User: What chemical problem does this site on the SCP domain-containing protein from Bdelloidea pose for a minibinder?

The target: MAYAFTAEQKKYQEDSLKHHNTLRARHCAAALQLDDILNKIAQDYANLLASKILFQHSNNGFGENLYMMSSSVPINNFAVTAAIQSWYDEIKDYDYNQPQFSMETGHFTQVVWKNSQKLGVGVGFSADKRRAYVVANYNPAGNSMGEYSQ

The 70-residue starting binder: MSRLLESEDVGRYRLELRESRYIENLPEGLAIVAYNEDGEEVARMKADSRGSFRYHARKFAKLVEEIEKQ

The two are predicted to dock like this:
Amino acid sequence: MAYAFTAEQKKYQEDSLKHHNTLRARHCAAALQLDDILNKIAQDYANLLASKILFQHSNNGFGENLYMMSSSVPINNFAVTAAIQSWYDEIKDYDYNQPQFSMETGHFTQVVWKNSQKLGVGVGFSADKRRAYVVANYNPAGNSMGEYSQ
Amino acid sequence: MSRLLESEDVGRYRLELRESRYIENLPEGLAIVAYNEDGEEVARMKADSRGSFRYHARKFAKLVEEIEKQ
């Protein structure tokens, strides 16, 4: 199935994949692969969030990480890896004495979730470019209630 | 009206963790908000938890600095 993405959208997808896989390698998780169906789903949802100025999960049945920022100046040359890194950095709140789901670490566990195989990424901007939304979808979805070991 | 939970000065920015109970068209919850030396909000990001605020604030301040340089 062929989907049309802009060059910028393809760059976000590729940069996000590379960054995920760098982080996943630290945790012995297999590399993800991009999936254009998931890319389309994530990009459409990112556009919706940006157009409606919303921040909520899609509940589409895939794993999902969301990131939003706004700026008083237009956001040009957005570094999508900042979103992935922000999700991953929740590792600093991970409690190895309570290896269970935590709202403070759920984004991190999805990034490194060993059973996830496919990734889709979308970045949406407001019309004035002052808001940026990142949506990452994962298949299979991560189980934030699963085991949290190295 | 948001509630200040934590703050950290990072370089020329003041970073605040704030909680909003009600904001039209934005989800309620937590945000990290960056202010310049004049006290003006220059950026914010949605935060999902209160954990490790100072670490996240320092990372966000660096991103904000890069955006403002453009």

Expert: The binder must pair with an exposed strand edge, cover nonpolar side chains and accommodate an acidic patch nearby. Initially, its fourth strand runs along target M68 to S72, while its helix lies across target M69 and reaches D89 and D93. All structures and binding outcomes here are computed, not measured. Each candidate is compared with the reference, the best design so far.

User: Take K59H with F60A in the binder's helix. K59 grazes target D89, and F60 rests on target M69. What happens?

Expert: Predicted affinity falls sharply, and no reliable pose emerges. Alanine may leave M69 uncovered, though either replacement could contribute.

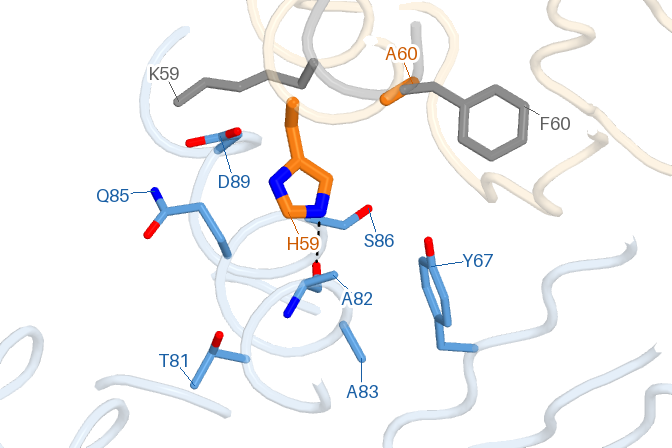
K59H and F60A near target Y67, A82 and D89, with old side chains gray, new ones orange and target residues blue. Only one of the repeated predictions is pictured each time, with dashes for its possible hydrogen bonds; only those that persist from model to model count as bonds in the text.

User: What about R50I and H56M, both helical? R50 has no stable partner, while H56 lies against target D89.

Expert: The pair is predicted to impair binding. I50 finds no partner either, M56 only brushes target S86 and D89, and binder S49 and L63 lose contacts. Methionine may suit this polar patch less well than histidine.

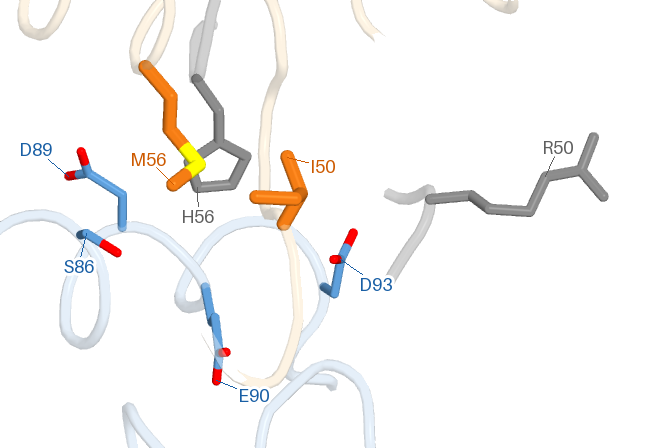
H56M and R50I with target S86, D89, E90 and D93.

User: Consider D48E and Y55T. Loop residue D48 hydrogen-bonds to target H107 but sits near the like charge of E90. Helical Y55 touches target K92 and hydrogen-bonds to D89.

Expert: Predicted affinity increases, and this candidate becomes the reference. E48 contacts target F55 and H107, without the close approach to E90. T55 still touches D89 and K92, and binder K59 now settles against D89. Reduced repulsion and a more compact helix face could both help.

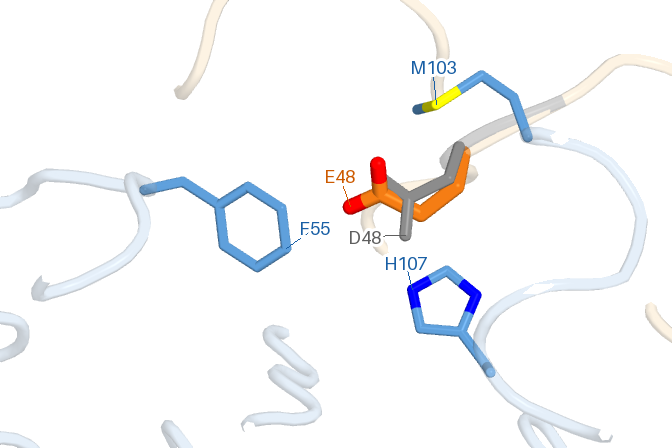
D48E with target F55, M103 and H107.

User: How do K46L and I67Y fare? Strand residue K46 touches target F55 and pairs with the M68 backbone. Helical I67 contacts target M69 and I75.

Expert: Predicted affinity is lower. L46 keeps its predecessor's contacts and adds side-chain contact with M68. Y67 does likewise, also reaching target F78 and hydrogen-bonding to the A79 backbone. These added contacts do not explain the decline.

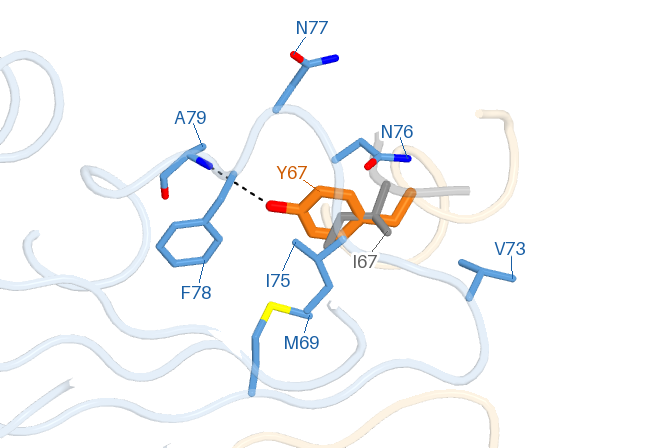
I67Y with target M69, I75, F78 and A79.

User: Suppose the replacements are N25Q and F60E. Loop residue N25 skims target I53 and R131, and F60 covers target M69.

Expert: They are predicted to destabilize the complex severely, leaving no dependable pose. Putting a carboxylate against methionine is plausibly costly, although N25Q is not assessed alone.

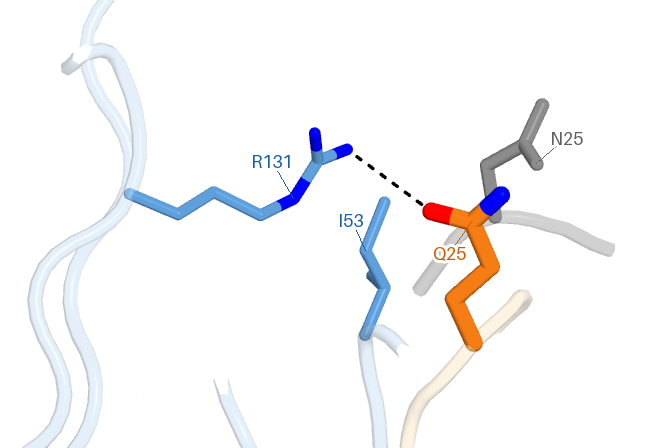
N25Q with target I53 and R131.

User: And L26Y with F60V? L26, in a loop, has no consistent target contact, while F60 has M69.

Expert: Predicted affinity decreases steeply. Y26 just reaches target R131, and V60 has no lasting contact. Binder S49, S52 and K59 lose interactions, while E48 approaches target E90. Valine is nonpolar but may be too short to hold the helix in place.

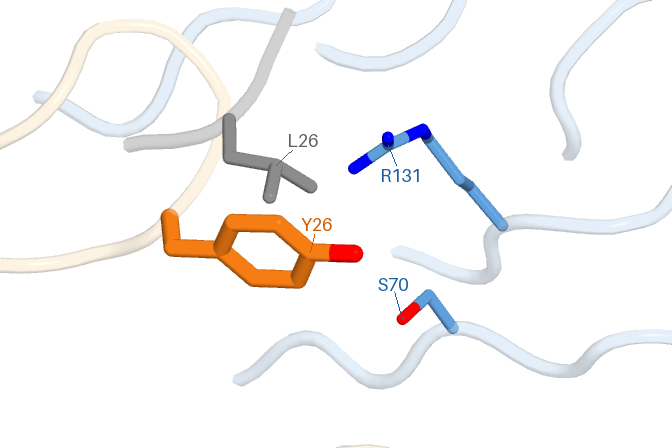
L26Y with target S70 and R131.

User: What follows from I67K and Q70Y? I67 sits against target M69 and I75, and terminal Q70 lightly touches target N76 and N77.

Expert: Predicted affinity is much lower, with no trustworthy pose. Lysine would bring charge into a nonpolar contact, a likely penalty, but the tyrosine may matter too.

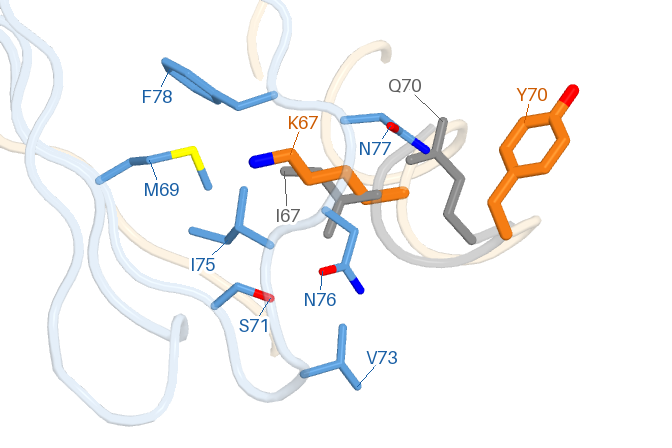
I67K and Q70Y laid onto the reference pose, near target M69, I75, N76 and N77.

User: How about R44H and E48R? Strand residue R44 pairs with the target S70 backbone, and E48 touches target F55 and H107.

Expert: Predicted affinity is essentially unchanged, so the reference stays. H44 preserves the pairing and also leans on S70. R48 gives up F55, keeps H107 and hydrogen-bonds to the target M103 backbone. Position 48 seems to accept long polar side chains of either charge.

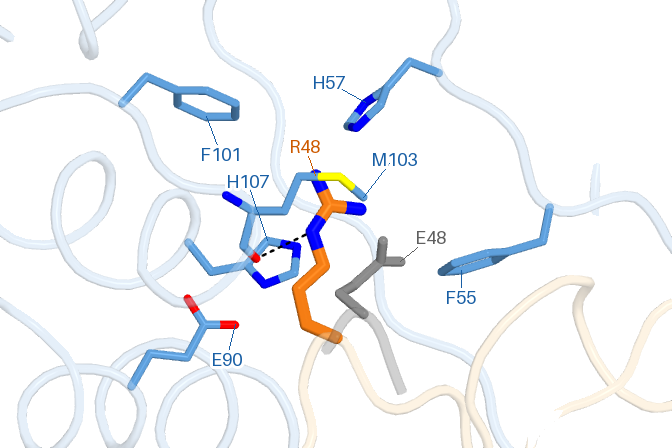
E48R with target F55, E90, M103 and H107.

User: Take S49R and F60Q. Loop residue S49 contacts target E104, and F60 contacts target M69.

Expert: Together they are predicted to impair binding greatly. R49 spreads over target M103, E104 and H107, hydrogen-bonding to H107 and the M103 backbone. However, Q60 has no stable partner, and binder M45 also loses M69. New polar contacts apparently cannot compensate for uncovering that methionine.

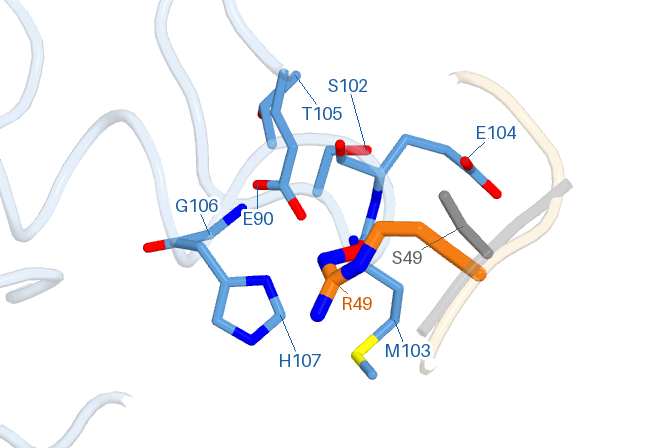
S49R with target M103, E104 and H107.

User: What do the loop replacements N25L and P27F do? N25 brushes target I53 and R131, and P27 rests against target F55.

Expert: Predicted affinity holds about level, and neither is kept. L25 makes no persistent contact, F27 lies on target M68 and S70 instead of F55, and binder L26 reaches target I53. The loop may simply exchange comparable contacts.

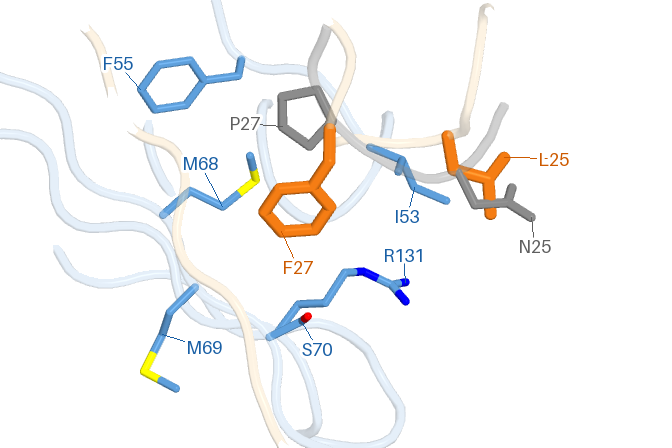
P27F and N25L with target I53, F55, M68, S70 and R131.

User: Consider E48W with F60M. E48 lies against target F55 and H107, and F60 against target M69.

Expert: Predicted affinity falls a long way. W48 retains both partners and binder S49 gains a hydrogen bond to target D93, but M60 fails to engage the target steadily. A flexible chain may be a poor substitute for the phenyl ring, though tryptophan's bulk could also hurt.

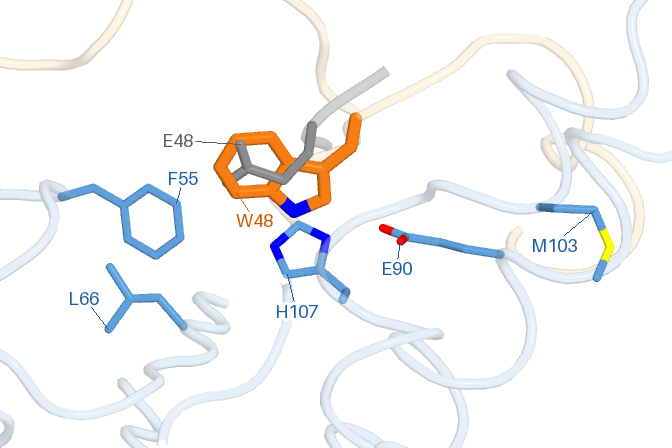
E48W with target F55, L66 and H107.

User: What about R44K and K59Y? R44 pairs with the target S70 backbone. In the reference, K59 touches target Q85 and forms a salt bridge with D89.

Expert: This candidate is predicted to destabilize the complex. K44 keeps the pairing, while Y59 retains only Q85. Losing D89 is a plausible cause, even though binder P27 gains target I53 and L54.

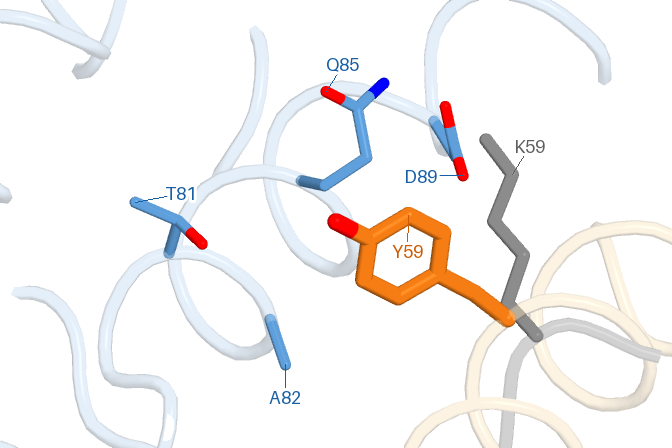
K59Y with target A82, Q85 and D89.

User: And R44K with I67E? R44 has its backbone link to target S70, and I67 touches target M69 and I75.

Expert: Predicted affinity decreases drastically, and the pose is unresolved. R44K is compatible with strand pairing in the previous candidate, so suspicion falls on glutamate entering a nonpolar patch.

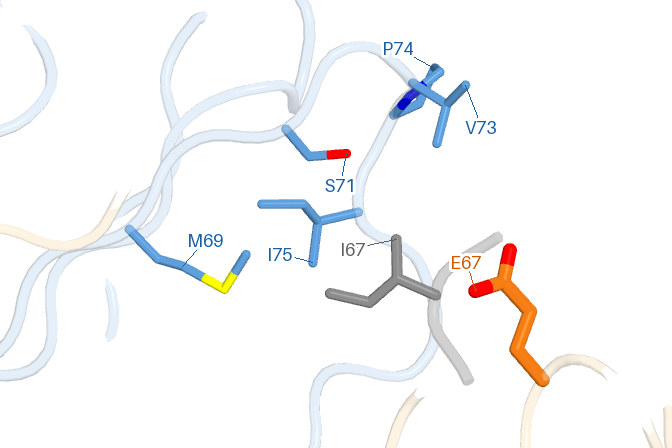
I67E laid onto the reference pose, near target M69, V73 and I75.

User: How do S52A and K59T fare in the helix? S52 hydrogen-bonds to target D93, and K59 has target Q85 and the D89 salt bridge.

Expert: Predicted affinity rises, making this the reference. T59 fits against target A82 and Q85 and hydrogen-bonds to D89. A52 only grazes target E104, but binder R54 forms a salt bridge with D93, while S49 and the G51 backbone hydrogen-bond to E104. Smaller side chains may let the helix reseat while keeping both aspartates engaged.

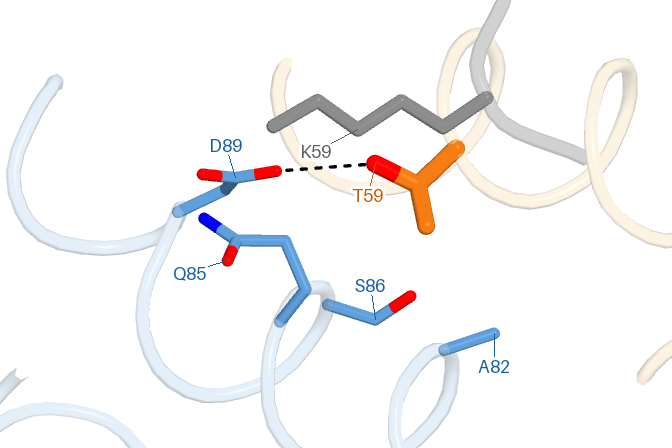
K59T with target A82, Q85, S86 and D89.

User: Suppose the replacements are A43Q and E48Y. Strand residue A43 skims target M69, S70 and S71. E48 touches target F55 and now hydrogen-bonds to H107.

Expert: Predicted affinity is far lower. Q43 contacts M69 and hydrogen-bonds to S71. Y48 still touches F55 and H107, but its hydrogen bond goes to the target L66 backbone. The binder's hydrogen bonds to E104 and salt bridge to D93 disappear, suggesting that added bulk displaces this polar network.

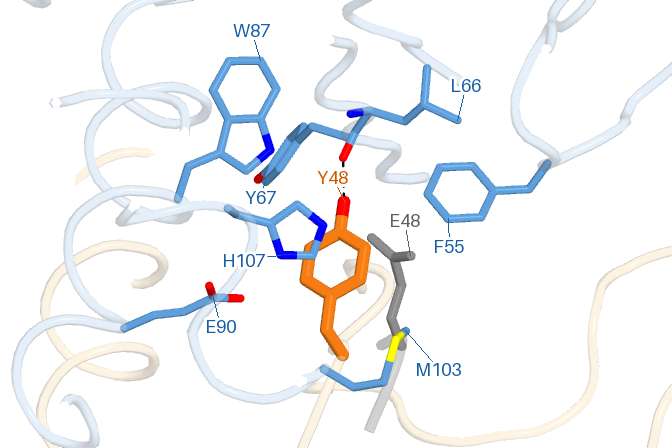
E48Y with target F55, L66 and H107.

User: What happens with R44K and S49N? R44 pairs with the target S70 backbone, and S49 hydrogen-bonds to target E104.

Expert: The pair is predicted to improve binding and is carried forward. K44 maintains the pairing, while N49 lies against E104 and hydrogen-bonds to the target M103 backbone. Binder P27 gains target I53 and M68, although G51 loses its bond to E104. Asparagine's longer reach may help, but its effect is not isolated.

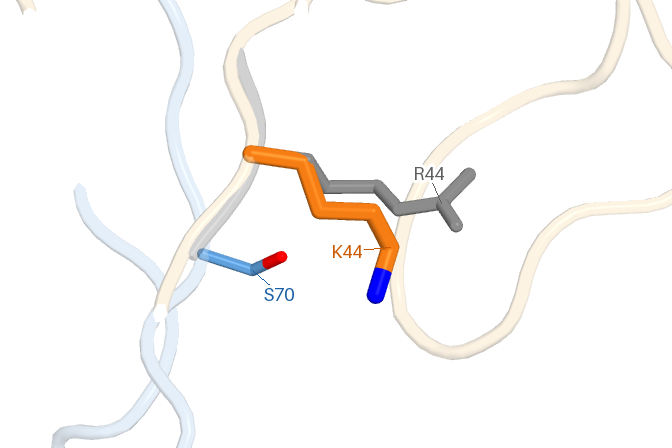
R44K with target S70.

User: Which design is best overall?

Expert: That last candidate, whose predicted affinity is much higher than the starting binder's and whose modelled interface is confident. It carries R44K, D48E, S49N, S52A, Y55T and K59T.

Its sequence: MSRLLESEDVGRYRLELRESRYIENLPEGLAIVAYNEDGEEVAKMKAENRGAFRTHARTFAKLVEEIEKQ

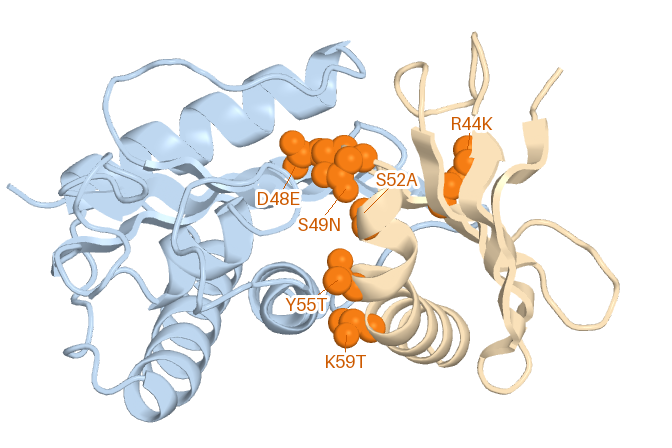
The final complex, with the target pale blue, the binder pale orange and side chains that differ from the start as orange spheres.

User: What does this target want from a binder?

Expert: The predictions favor backbone pairing of binder positions 42, 44 and 46 with target S72, S70 and M68, with some freedom in the side chain at 44. Beside that strand, they favor nonpolar cover for target M69 from binder M45, F60, L63 and I67, with P27 against the patch around target F55.

On the polar side, they favor a long polar residue at 48 near target H107, asparagine at 49 by target M103, and compact residues at 52, 55 and 59. Binder T59 and H56 hydrogen-bond to target D89 and E90, respectively, and R54 complements target D93.

They disfavor replacing F60, putting charge at 67, losing the contact between 59 and target D89, and placing large aromatics at 48. Because replacements come in pairs, these preferences remain inferences, and extra contacts alone do not ensure higher predicted affinity.